The target was a CFEM domain-containing extracellular membrane protein from Blastomyces, or possibly one domain of it: MKVVPVALLALIGVTAGKESKKTPPDGVAGWDECAATLKCTSDWECQQTWSCWSLALYHDTDYCACGYTLNPTQCWCWTPNGHN

The starting binder was this miniprotein: SEEEEAIRALIAQLEVELKKLEDYMVKRRAEVAGDDSEEVKEEFANLERIERDSKAKIAELKAQL

In silico complex, binder last:
């Protein structure tokens, strides 16, 4: 990919708060929140919940993580029917 | 202390999720009774791993109190 300017990094940064061990290819999945009552402190906590496992792409909790920019204590997962 | 209260709150929240998992596993075992497929075996291997890891995390947190 060509050089990415600072303004383009800022646009990419809208989604950069979603960091998980595995990330699906574009178009394969969206994301959604899981385990809504849990205020997580680590990815591991989210990955140990039924709510996140049941939602996760391929039932693989490596697609789940704790926190994103607008909600840093909320578990979320990449999921087939998630939002984009 | 504030730290202990946060740990207790986290334990309570993880115990809620563990109960959901265990209730799902009971229901799911009944649904797939007699199904010896590798898909079902893999599903329960993953659910049982999550159950063990959840119990271990809860025990670890309780030990910090």
């Amino acid at each position: 990919m060509k050089v990415v300017p600072v303004a383009l990094l800022a646009l990419i940064g809208v989604t950069a708060g979603k960091e998980s061990k595995k990330t699906p290819p574009d178009g394969v999945a969206g994301w959604d929140e899981c385990a809504a009552t849990l205020k997580c402190t680590s990815d591991w906590e989210c990955q140990q919940t039924w709510s996140c496992w049941s939602l996760a792409l391929y039932h693989d909790t490596d697609y789940c993580a704790c926190g994103y920019t607008l909600n840093p204590t909320q578990c979320w997962c990449w999921t087939p029917n998630g939002h984009n | 202390s504030e730290e202990e209260e946060a740990i207790r709150a986290l334990i309570a929240q993880l115990e809620v999720e563990l109960k959901k998992l265990e209730d799902y596993m009971v229901k799911r075992r009944a649904e797939v009774a007699g199904d010896d497929s590798e898909e079902v075996k893999e599903e329960f291997a993953n659910l049982e791993r999550i159950e063990r890891d959840s119990k271990a995390k809860i025990a670890e947190l309780k030990a910090q109190l």

The site comprised the target's helical residues W44, E45, Q47, Q48, W50, S51 and W53, along with loop residues A35, T37 to T41, T49 and H59. The binder's first helix ran past L38, E45, S51 and W50, while its second faced W53, Q48 and W44. All structures and binding effects described here were predicted by computation, and none was measured. Every mutation was in the binder, and each variant was built on the running best and compared with it.

E17N/D53E scored below the starting design. The binder's E17 had touched the target's T49 and hydrogen-bonded to the side chain and backbone of S51, while D53 had rested against W44 and Q48. The variant could not be placed reliably on the target, and neither mutation could be blamed alone.

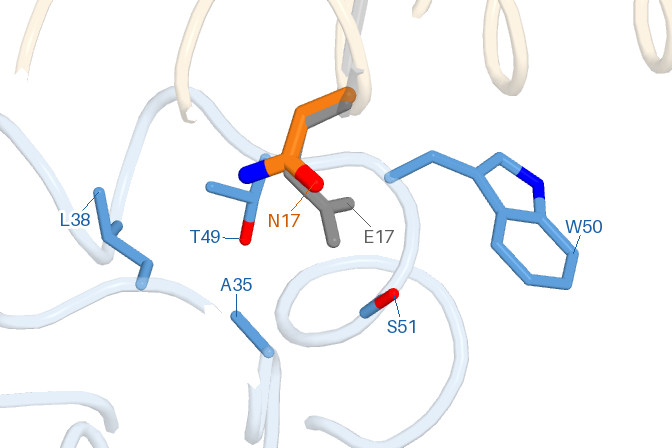
E17N overlaid on the earlier design's pose near target A35, L38 and T49 to S51, with the old side chain gray, the new one orange and the target's residues blue. Only one of the repeated predictions is pictured each time, with dashes for its possible hydrogen bonds; the text follows the consensus of the predictions, so the two can differ.

L21V also scored below the start. The leucine had lain against the target's W50, and with valine the binding mode became uncertain. Valine branches close to the backbone and is a poorer helix former, which may have mattered here.

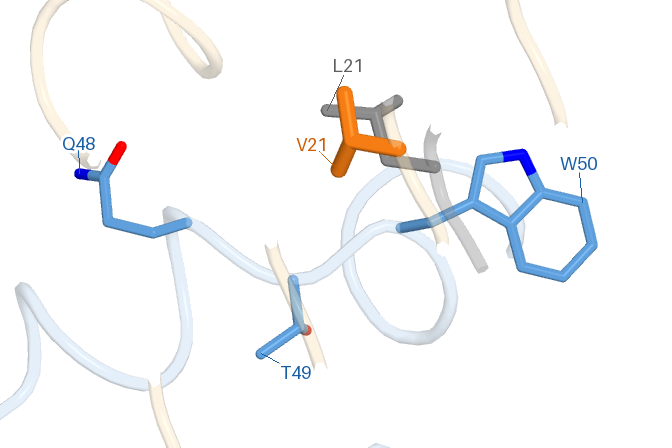
L21V beside target Q48, T49 and W50.

L21A scored far above the start and became the running best. Alanine still touched W50, and new hydrogen bonds appeared elsewhere: binder K20 to target S51, R49 to T61, and S54 to the backbone of Q48. A small, helix-friendly residue probably let both helices settle more closely around the tryptophan.

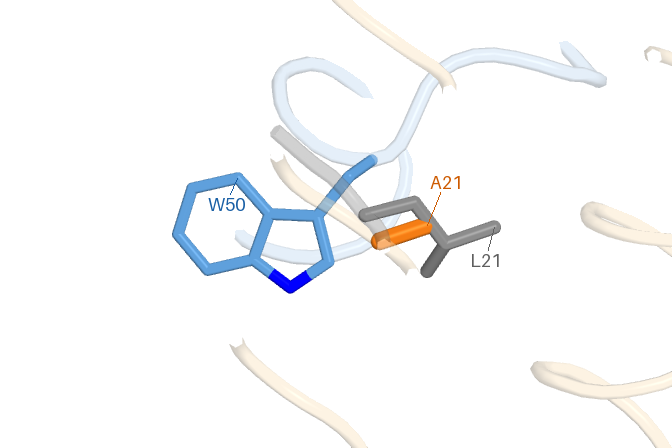
L21A beside target W50.

K57A scored below this running best. Alanine stayed in contact with the target's W44, as lysine had, so the contacts alone did not explain the drop. Lysine can lay a long chain and a positive charge over an indole ring, and either may have been missed.

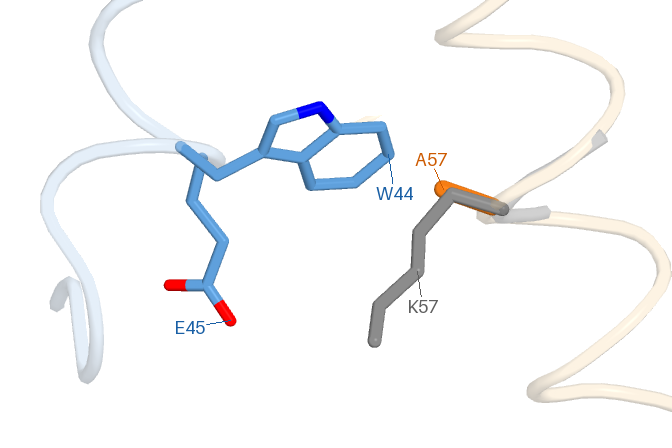
K57A near target W44 and E45.

N46Q/D53N scored far above the running best and was carried forward. The binder's N46 had only grazed the target's W53 and H59, whereas the longer glutamine hydrogen-bonded to W53. N53 kept the aspartate's contacts with W44 and Q48 and added a hydrogen bond to Q48, plausibly because an amide can donate as well as accept. The bonds from Q13 to the T37 backbone and from R49 to T61 were lost. Neither mutation was tried alone, so the credit belonged to the pair.

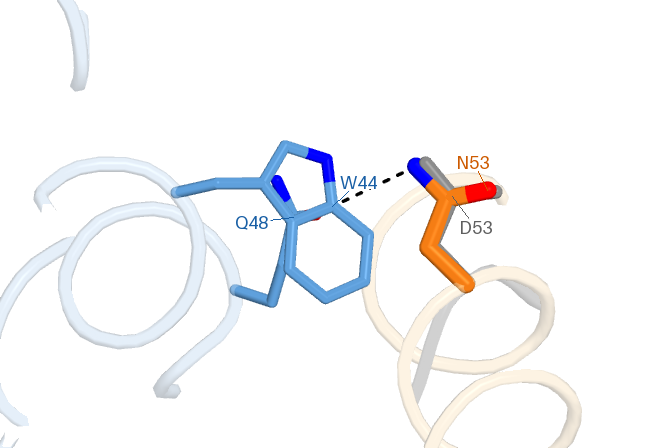
D53N beside target W44 and Q48.

With E17Q, the design scored far below the new running best. Glutamine kept the contact with the target's T49 and the hydrogen bonds to the backbone of W50 and S51, but lost A35 and the S51 side chain. Binder K20 also let go of S51, and Q13 traded its bond to the K39 backbone for one to T37. The carboxylate, a strong acceptor, seemed to organize the network around the serine.

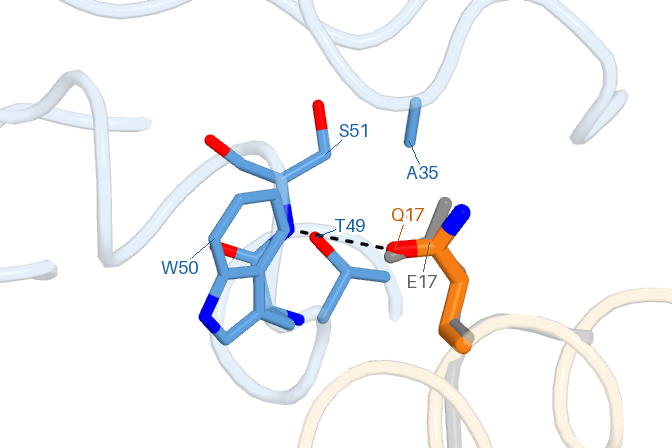
E17Q among target A35, T49, W50 and S51.

K20Q likewise scored far below the running best. Like lysine, glutamine lay against the target's W50 and hydrogen-bonded to S51, although binder L10 lost touch with E45. So little change hardly accounted for the fall, and the missing positive charge beside the aromatic ring was only a possible cause.

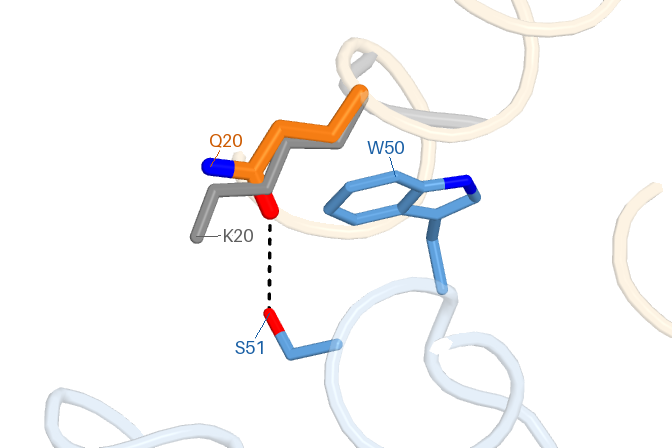
K20Q beside target W50 and S51.

L47K scored far below the running best, with no dependable placement on the target. Leucine had given the target's W53 a nonpolar surface to rest on, and a charged group was probably costly to bury there.

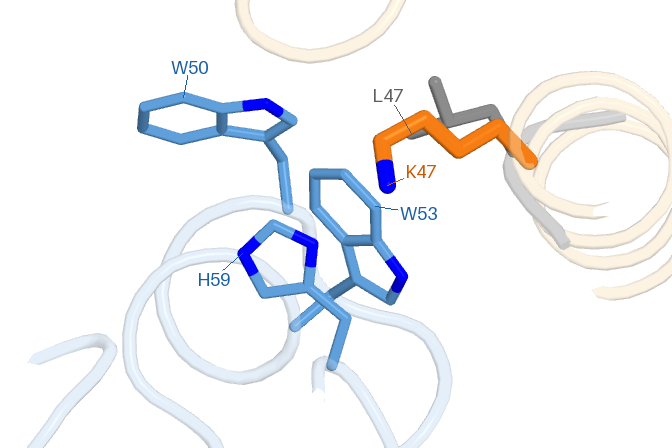
L47K overlaid on the earlier design's pose near target W50, W53 and H59.

E17N, this time alone, scored far below the running best and again left the binding mode unresolved. Asparagine is both shorter than glutamate and neutral, so it likely could not reproduce the bonds to the target's S51 and the neighboring backbone.

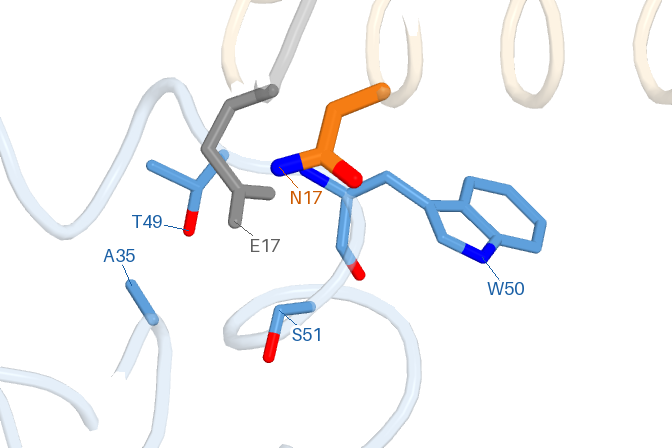
E17N near target A35, T49, W50 and S51.

The double mutation E17A/K20F scored far below the running best, and no trustworthy complex emerged. Phenylalanine might in principle stack against the target's W50, but neither new side chain could supply the hydrogen bonds that E17 and K20 had made to S51.

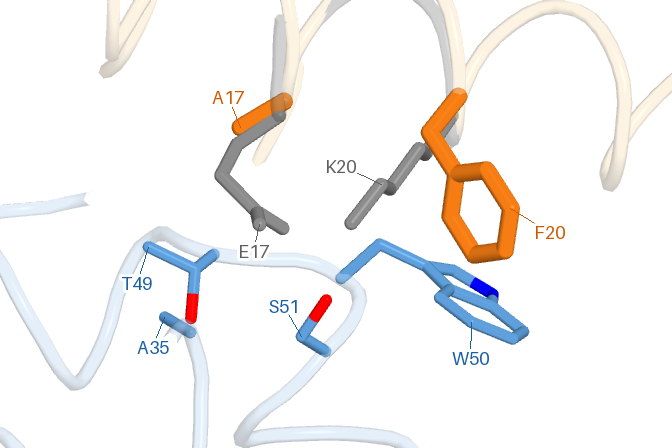
E17A/K20F overlaid on the earlier design's pose near target A35, T49, W50 and S51.

K20S/Q46I also scored far below the running best, with the binder's position in doubt. Serine was probably too short to cover the target's W50 and reach S51, and isoleucine had no polar group to bond with W53. Their separate effects were unknown.

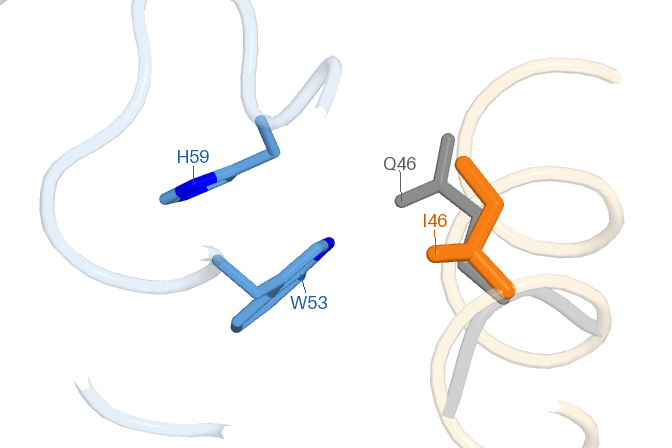
Q46I near target W53 and H59.

L10K scored above the running best and replaced it. Leucine had merely leaned against the target's E45. Lysine kept that contact, formed a salt bridge with the glutamate and hydrogen-bonded to the backbone of K39, while binder Q13 lost its contact with T37. A long, basic side chain apparently suited this acidic, polar edge better than a hydrophobic one.

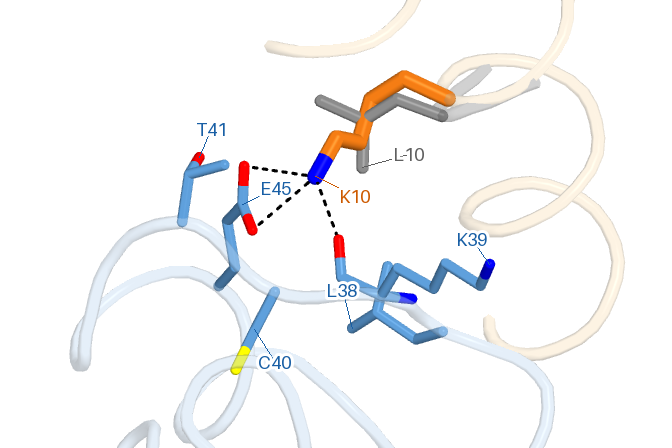
L10K among target L38, K39, C40, T41 and E45.

R49T scored about level with the running best and was not kept. Arginine, which had already lost its bond to the target's T61, only brushed Q48, and threonine did the same. The position appeared to be peripheral.

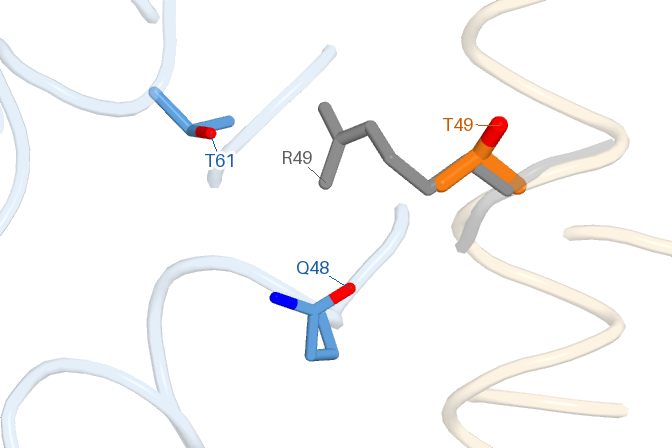
R49T near target Q48 and T61.

A21L/S54T scored below the running best. The restored leucine touched the target's W50, and threonine retained serine's hydrogen bond to the Q48 backbone, so the contacts offered no clear reason. The result agreed with the earlier preference for alanine at binder position 21, but the threonine could also have contributed.

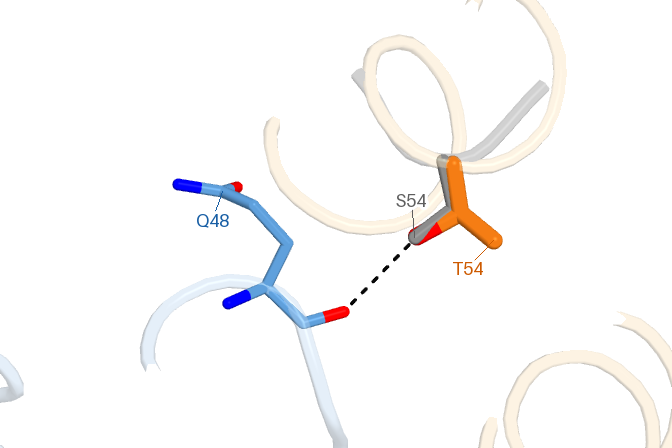
S54T beside target Q48.

Q13E made little difference to the score, and the glutamine stayed. Glutamate preserved the contact with the target's L38 and the hydrogen bond to the K39 backbone, and also touched T37. Side-chain length and the ability to accept a hydrogen bond seemed to matter more here than charge.

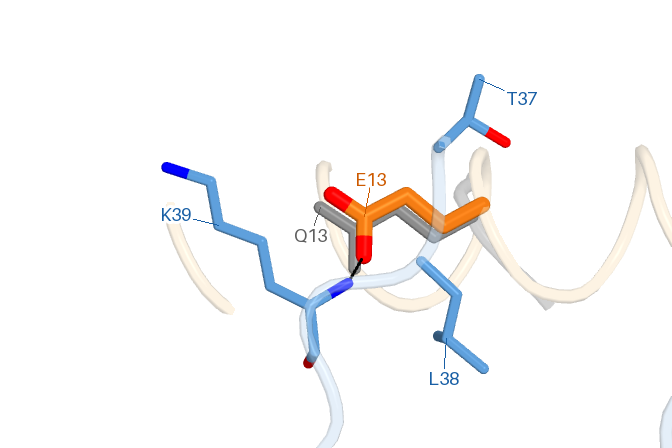
Q13E beside target T37, L38 and K39.

I50H scored on a par with the running best and was not adopted. Histidine lay against the target's Q48 and W53, as isoleucine had, and hydrogen-bonded to the backbone of Q47. Binder S54 lost its bond to the Q48 backbone, so gain and loss may have cancelled.

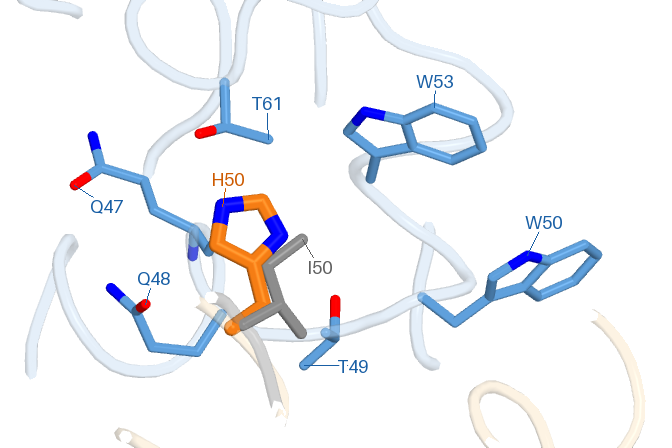
I50H among target Q47 to W50, W53 and T61.

E43K/L47K scored far below the running best and yielded no reliable binding mode. Both original residues had lain against the target's W53. Since L47K had already done similar damage alone, the pair said little about the charge reversal at position 43.

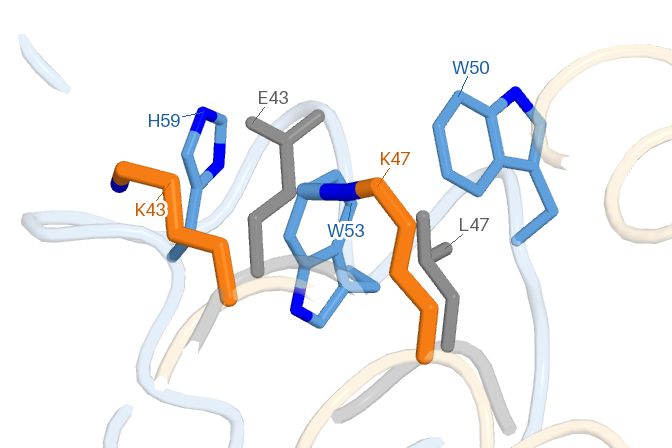
E43K/L47K near target W50, W53 and H59.

The best design overall was therefore L10K/L21A/N46Q/D53N, which scored far above the start and had a confidently predicted interface: SEEEEAIRAKIAQLEVELKKAEDYMVKRRAEVAGDDSEEVKEEFAQLERIERNSKAKIAELKAQL

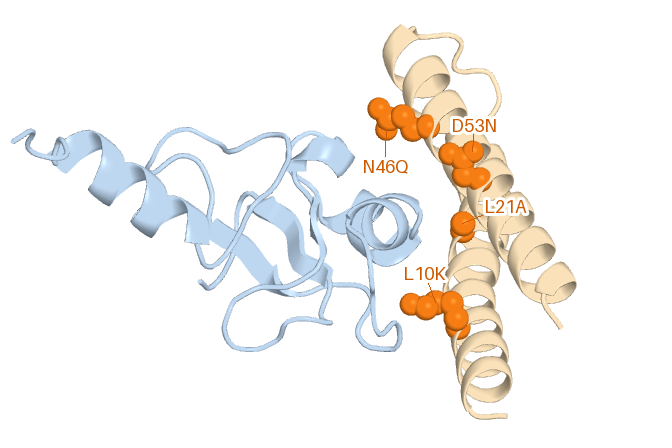
The final complex, with the target pale blue, the binder pale orange and the side chains that differ from the start as orange spheres.

The predictions favored a binder that covered the target's W44, W50 and W53 and hydrogen-bonded to the polar groups around them. On the first helix, that meant glutamate at 17 and lysine at 20 to engage S51, with K20, a small alanine at 21 and Y24 meeting W50. Lysine at 10 complemented the target's E45, and either glutamine or glutamate at 13 served the K39 backbone.

On the second helix, they favored nonpolar leucine at 47 against the target's W53, lysine at 57 against W44, and the amide pair Q46 and N53 bonding to W53 and Q48. Position 49 tolerated threonine, and position 50 accepted histidine in place of isoleucine. The changes to avoid were neutralizing or shortening binder residues 17 and 20, putting anything as bulky as valine or leucine at 21, introducing lysine at 47, and trimming 57 to alanine.